# Shaping a minibinder for a Teredinibacter turnerae endonuclease

The binder covers a surface of the DNA/RNA non-specific endonuclease from Teredinibacter turnerae that is built mostly of strands, with hydrophobic side chains lying beside charged ones. The binder, 87 residues long, meets it with helices 1 and 3, a short strand and nearby loops.

Target sequence: MVGKENKKDIQTIDSLNTRDADKIYIVNGRHFYETDSLGRTTKVQAQLEPSPTARSCYQQGLAASCGETADDGGHLIGAQFQGVGARINLVPQDWQLNRGANSPWRAIEQEWAEAIIDGRKVVVDMDVIYPPSGGSRPESFVVCWTVDGVEAGDRSFLNQAGA

Starting binder: MAEPRPFDDENLFDSFQEILREVARRRQIPGLSEEGKDPFVLDDPEVLRELLELMRERAPGRLPRPARRMIARLERLLAALEREERR

Computed backbone of the complex, before any changes:
């Protein structure tokens, strides 16, 4: 039973986990999450921050349960970049794409982390593509980014191993 | 803070937050933190219209790509909300 103390903090966290339709959620003033008519996160724009934030195993489990049996609750914006550990930032993601030894997703995250360690500003734009049938498991991700305002790369990933 | 920040890549999110706070003040919307750390939800077409108006007024002659994308996403949301109003 949740106590009544810190109701503002509890209500704020709950709003990021409910994901109402047709909204833009702004987190930390630097991470924008857009939902579609079905309440699914479809677009993210974020300035990546260097300090990690806490994960939520519970919310990751809920996100994973909306996908395939072996899916992770994958962060759209990684926790190492202050990506919030709430449902707005979590999707069912193929575990090999998310954390496989040769994951291309991890590779671009490592590139971003290195730029941030070097003191550079990284802005990521991400589209999360869902099947037309209305399922909540993304089919693919389209990611592009700038470093210090200069276009630095883009990648597209199928939500599967080897993407 | 004496002057608005330019709406460019260097200050994109900070400039957006300054504009959002000004819209909130003009419309007497409570609860928007000066630190900008609390989550905020954009779901009011009146707020979005004024926000976009101010963003256009403060935009440099050529907007960098991340700023153009931010504006496009806000415009798409506004269009969706306006369709809801007309039903």
């Amino acid at each position: 039973m949740v106590g009544k103390e810190n109701k503002k903090d509890i209500q704020t966290i709950d709003s990021l986990n409910t994901r109402d339709a047709d909204k833009i959620y702004i987190v930390n003033g630097r991470h924008f999450y857009e939902t579609d008519s079905l309440g699914r996160t479809t677009k993210v724009q974020a300035q990546l921050e260097p300090s990690p934030t806490a994960r939520s195993c519970y919310q990751q489990g809920l996100a994973a349960s909306c996908g395939e049996t072996a899916d992770d609750g994958g962060h759209l914006i990684g926790a190492q970049f202050q990506g919030v550990g709430a449902r707005i930032n979590l999707v069912p993601q193929d575990w090999q794409l998310n954390r496989g030894a040769n994951s291309p997703w991890r590779a671009i995250e490592q590139e971003w982390a290195e730029a941030i360690i070097d003191g550079r500003k990284v802005v990521v734009d991400m589209d999360v593509i869902y099947p037309p049938s209305g399922g909540s498991r993304p089919e693919s991700f389209v990611v592009c980014w700038t470093v210090d305002g200069v276009e630095a790369g883009d990648r597209s990933f199928l939500n599967q191993a080897g993407a | 803070m004496a002057e608005p920040r330019p709406f460019d890549d260097e200050n994109l999110f900070d400039s957006f937050q300054e504009i959002l706070r000004e819209v909130a003040r003009r419309r007497q919307i409570p609860g928007l933190s000066e630190e900008g750390k609390d989550p905020f939800v954009l779901d009011d077409p009146e707020v979005l219209r004024e926000l976009l108006e101010l963003m256009r007024e403060r935009a440099p002659g050529r907007l960098p790509r991340p700023a153009r994308r931010m504006i496009a996403r806000l415009e798409r949301l506004l269009a969706a909300l306006e369709r809801e109003e007309r039903r």

All structures and binding outcomes here come from computation, not experiment. Each variant is made from and compared with the parent sequence, meaning the best design so far.

## Helix 3 and the binder's strand

In binder helix 3, M70 rests against target F32. How does M70→S affect the bound state? It is predicted to be greatly destabilised. S70 hydrogen-bonds to target Q45 but leaves F32, suggesting that a small polar group cannot make up for lost hydrophobic packing.

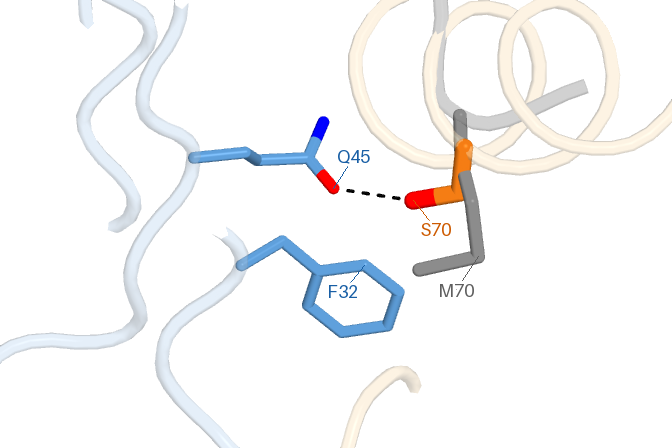
M70→S beside target F32 and Q45, with the old side chain gray, the new one orange and target residues blue. Throughout, dashed lines are the polar contacts of just the one model drawn; the description keeps to bonds found in a majority of the models.

V41, on the binder's strand, lies against target K23 and Y25. What is the expected outcome of V41→W? Binding is likely impaired. Tryptophan keeps those neighbours and reaches target S15, so the contacts do not explain the decline.

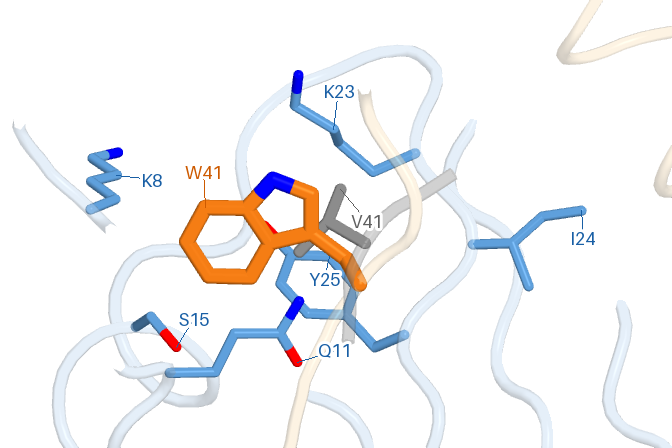
V41→W with target S15, K23 and Y25.

Near M70 and its target partner F32, binder R73 leans on target K43, hydrogen-bonds to the V44 backbone and forms salt bridges with D125 and D127. Do M70→E and R73→A together disrupt association? Yes, severely, in the prediction. E70 still meets F32, while A73 only grazes target I24 and E34. Placing a charge against an aromatic ring and removing arginine's polar bonds may both be costly.

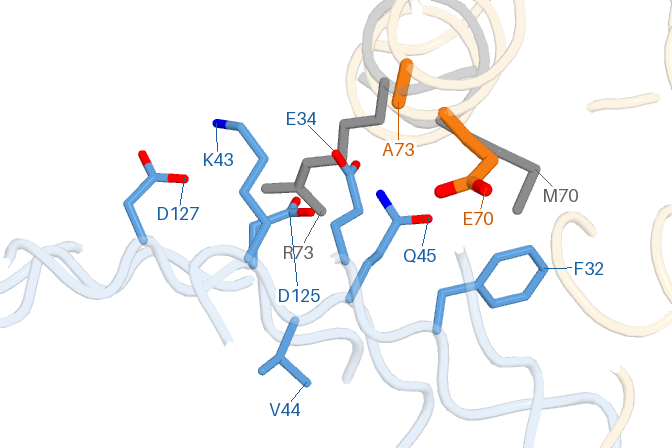
M70→E and R73→A with target F32, K43, D125 and D127.

Does R73→F alone, replacing the side chain that bridges target D125 and D127, undermine what the parent sequence does well? Yes, it undermines predicted binding. The ring settles against target I24, F32, E34 and K43, but this packing apparently cannot repay the lost salt bridges and hydrogen bond.

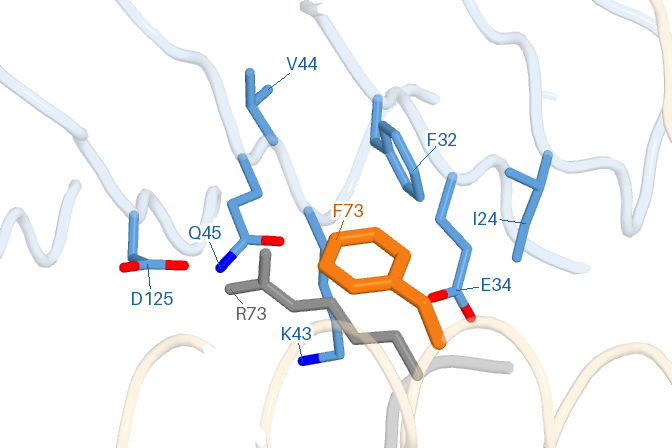
R73→F among target I24, F32, E34 and K43.

Binder L74, also in helix 3, only brushes target I24. Does L74→Y leave the target more firmly bound? No, the modelled hold is far weaker. Tyrosine gains packing against target I24 and F32, so contacts alone give no explanation; its bulk or hydroxyl may be hard to accommodate.

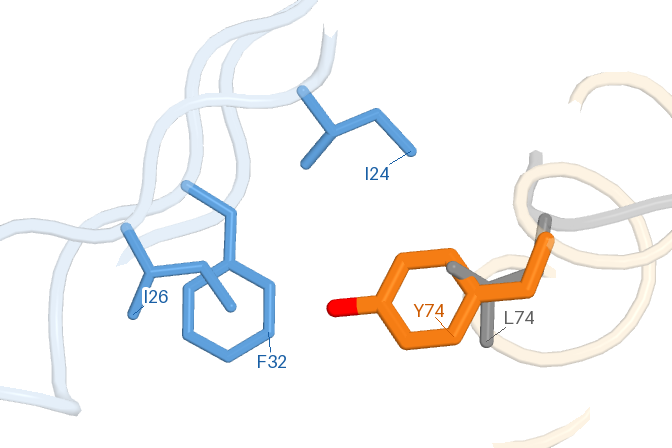
L74→Y with target I24, I26 and F32.

## Helices 1 and 3 against the target's strands

The parent sequence is still the starting binder, whose F13 in helix 1 nestles among target R30, F32, Q45, A46, Q47 and V123. Is binding preserved with F13→Q? No, it is predicted to fall. Glutamine retains R30, F32 and Q47 but loses the rest, and binder D9 and E10 let go of target G149 and K121. A broad nonpolar ring probably fills this site better.

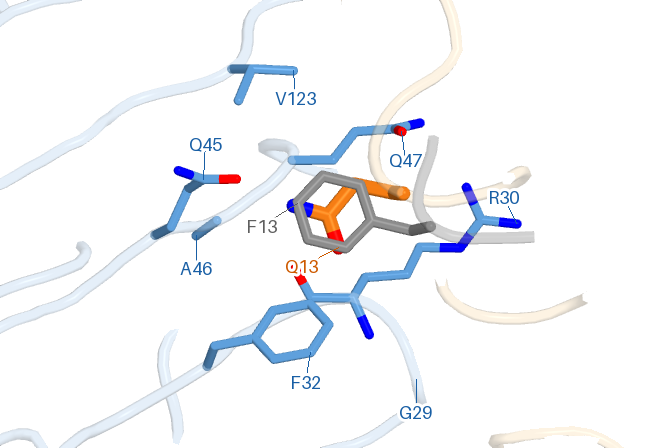
F13→Q with target R30, F32, Q47 and V123.

While F13 occupies that site, binder L20, further along helix 1, scarcely reaches target I26. What do F13→I and L20→V do to the bound state? They strongly destabilise it in the model. I13 loses target Q45, A46 and V123, and V20 has no lasting contact. Hydrophobicity without the ring's shape may be insufficient, though either replacement could contribute.

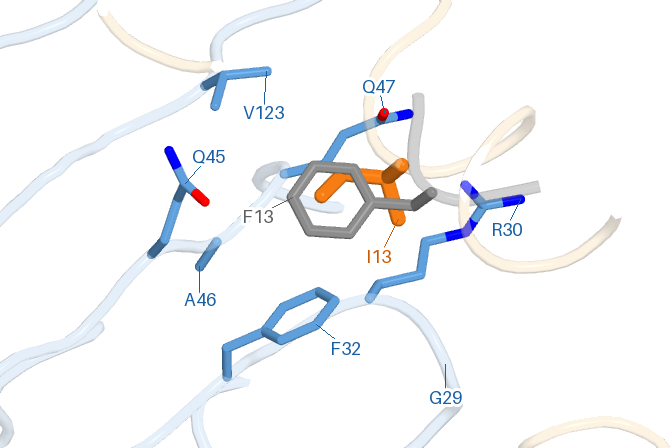
F13→I with target R30, F32, Q45 and V123.

Binder D14 in helix 1 pairs with target R30, as binder R73 does with target D125 and D127. What should we expect from D14→Y with R73→H? Binding is likely much impaired. Y14 finds no stable partner, and H73 keeps only its packing against target K43. The missing salt bridges are a plausible cause, but the share due to each position is unknown.

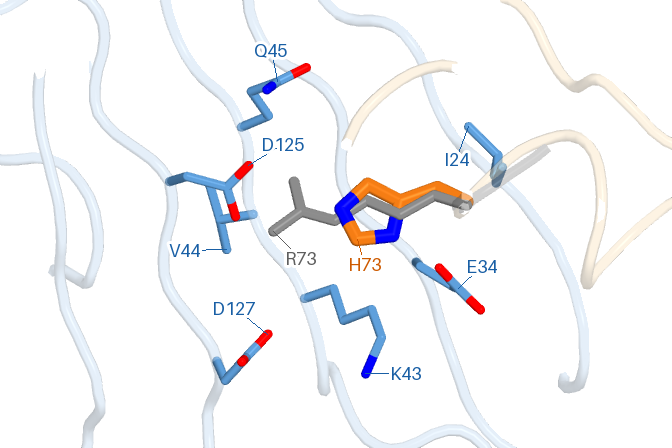
R73→H with target K43, V44, D125 and D127.

Binder L77 in helix 3 sits against target K23 and I24. Does L77→V disrupt association? No, association is predicted to improve, and V77 enters the parent sequence. Valine adds contact with target D22 and E34, while binder R76 trades an unfavourable closeness to target K43 for a salt bridge with D22. The shorter side chain may let the helix seat itself better.

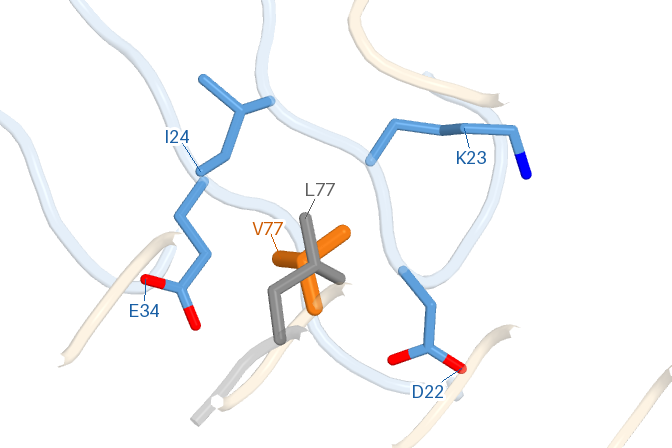
L77→V with target D22, K23, I24 and E34.

## The loop before the strand and the helix flanks

K37, in the loop leading to the binder's strand, lightly touches target N28. Does K37→R undermine the parent sequence? No, computed binding keeps pace, and K37 stays. Arginine lies against N28 and hydrogen-bonds to its backbone, but also approaches the target's positive R30, which may cancel the benefit.

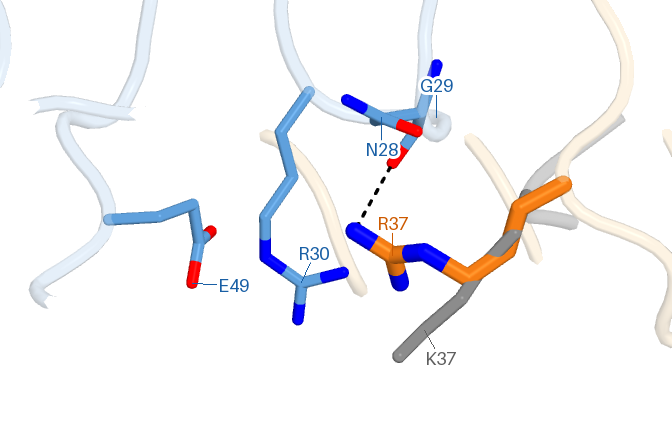
K37→R near target N28, G29 and R30.

Binder Q17 in helix 1 touches target G29 and hydrogen-bonds to its backbone, while the backbone of binder P66 in helix 3 bonds to target Q45. Do Q17→M and P66→L hold the target more firmly? Yes, by prediction, and both are carried forward.

M17 keeps only the G29 packing. L66 retains the Q45 bond and lies against target V123, D125 and T146, while binder R65 gains packing with target C144 and E151 and a salt bridge to D154. Leucine's added coverage could explain the gain, but neither replacement is tested alone.

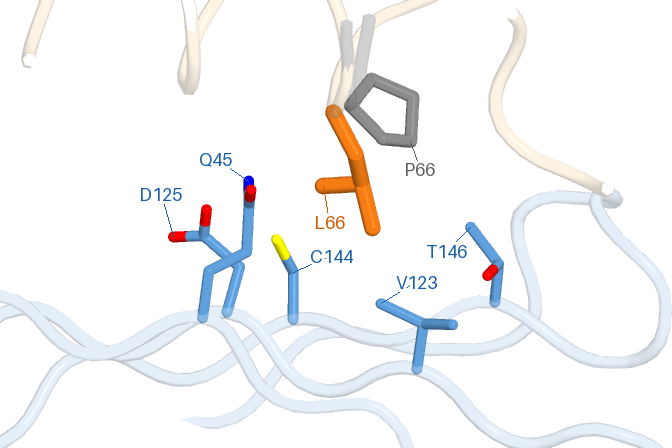
P66→L with target Q45, V123, D125 and T146.

Binder D38, in the loop, makes glancing contact with target I26. Is binding preserved with D38→R? Yes, it is essentially preserved in the model, and the parent sequence stands. Arginine forms a salt bridge with target D9, perhaps too exposed to water to add much.

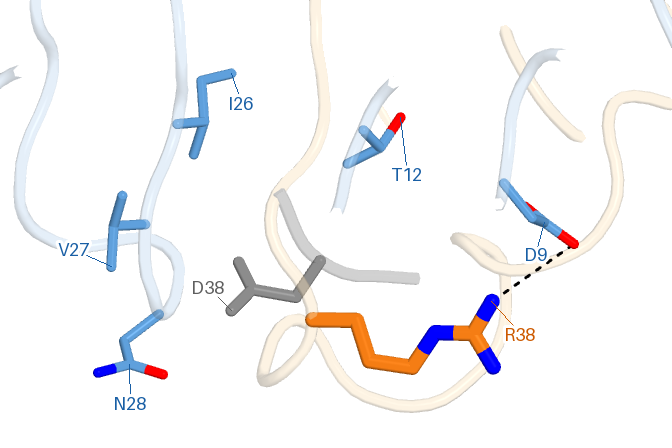
D38→R near target D9, T12 and I26.

In helix 3, binder R65 touches target C144 and pairs with E151 and D154, while binder L74 now rests on target I24. How do R65→H and L74→A affect the bound state? Its computed stability is about the same, and neither is adopted. H65 keeps only packing with E151, and A74 hardly reaches I24. The lost contacts seem dispensable, unless the replacements offset each other.

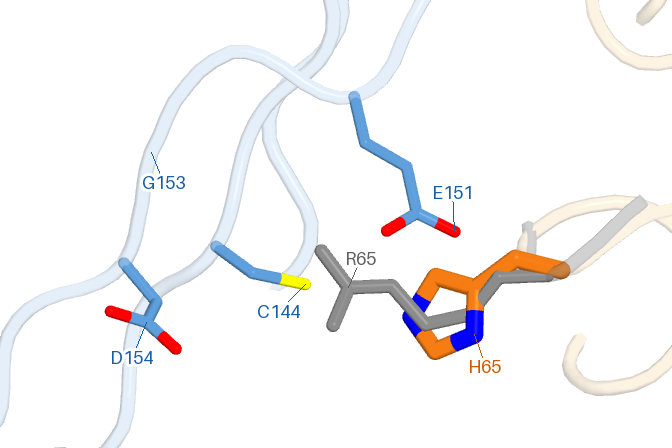
R65→H with target C144, E151 and D154.

Back in the loop, binder D38 still skims target I26. What is the outlook for D38→L? Binding is likely comparable, so D38 remains. Leucine only brushes target T12 and I26, probably too lightly for its hydrophobicity to matter.

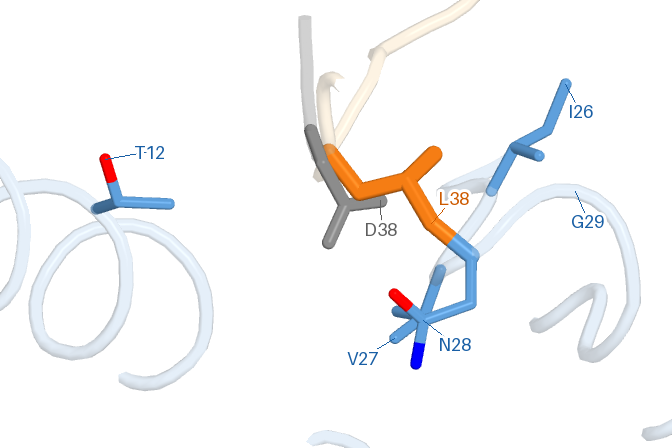
D38→L near target T12, I26 and N28.

Binder E84, late in helix 3, sits near target D22, another negative charge. Does E84→Q disrupt association? No, predicted association is essentially unaffected, and E84 is kept. Glutamine turns the like-charge encounter into a hydrogen bond, but this peripheral position appears to carry little weight.

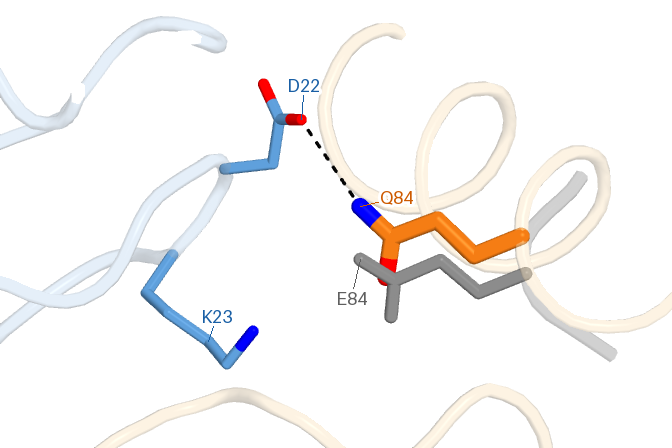
E84→Q beside target D22 and K23.

## The strand and the binder's loops

Binder E10, in the loop before helix 1, touches target D148 and bonds through its backbone to K121; binder V41 lies against target K23 and Y25. Do E10→H and V41→Y undermine the parent sequence? No, the variant keeps pace in the prediction, without being adopted.

Both new residues keep the old contacts, and H10 adds a hydrogen bond to the D148 backbone. However, binder L42 loses its backbone pairing and packing with target I24, and binder D43 leaves target K23. Gains and losses may balance.

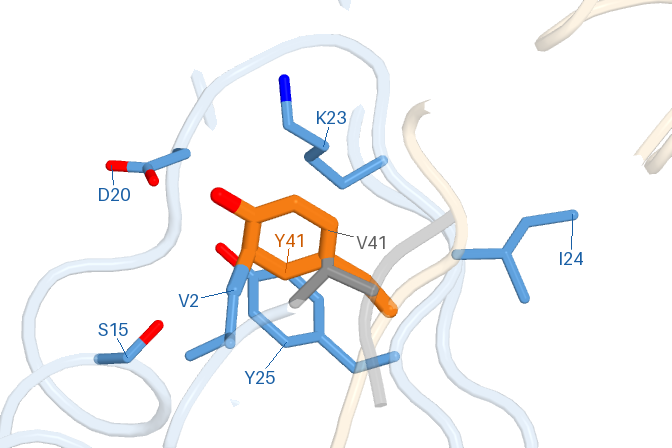
V41→Y with target K23, I24 and Y25.

Binder P39, just before the strand, rests against target T12 and L16. Does P39→N leave the target more firmly bound? Yes, the predicted hold is firmer, and N39 is kept. Asparagine gives up L16, retains T12 and hydrogen-bonds to the backbone of target N28. The backbone of binder G36 also bonds to target R30, and binder M17 reaches target I26. Releasing proline's constraint may help the loop fit, even though binder K37 now nears the like charge of R30.

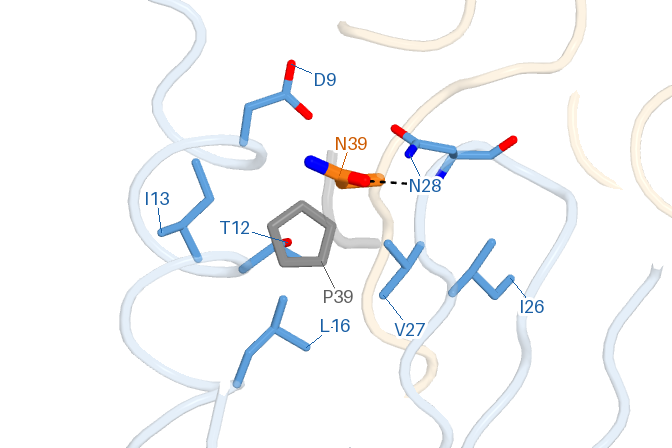
P39→N with target T12, L16 and N28.

## The whole interface

The best design overall carries L77→V, Q17→M, P66→L and P39→N. It is predicted to bind far better than the starting binder, and its interface is modelled with confidence.

Final binder: MAEPRPFDDENLFDSFMEILREVARRRQIPGLSEEGKDNFVLDDPEVLRELLELMRERAPGRLPRLARRMIARLERVLAALEREERR

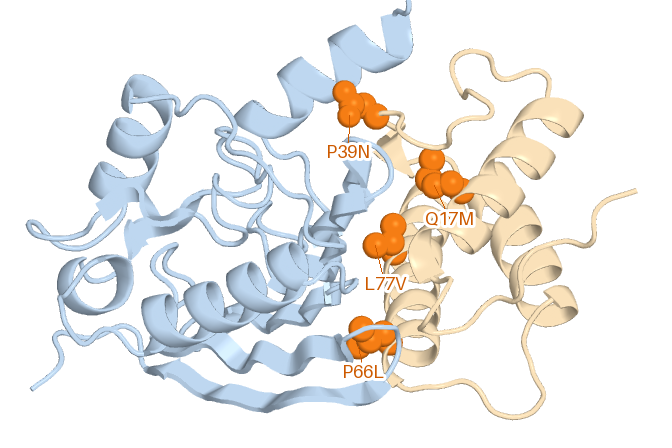
The final complex, with the target pale blue, the binder pale orange and side chains that differ from the start as orange spheres.

The predictions favor hydrophobic cover around target F32, supplied by an aromatic ring at binder position 13 and methionine at 70. Beside it, they favor arginine at 73, whose length and charge suit target D125 and D127. The best design also retains the salt bridge from binder D14 to target R30, and the backbone pairing of binder F40 and L42 with target I26 and I24.

Around this core, the predictions favor compact valine at binder position 77, hydrogen-bonding asparagine at 39, and the nonpolar pair M17 and L66, judged only together. New polar contacts from binder positions 37, 38 and 84 make little computed difference.

For predicted binding, avoid removing the binder's F13 ring, shrinking M70 to a small polar residue, or giving up the charge of R73. Avoid tyrosine at 74 and tryptophan at 41 as well: each touches more of the target, yet is expected to weaken the hold.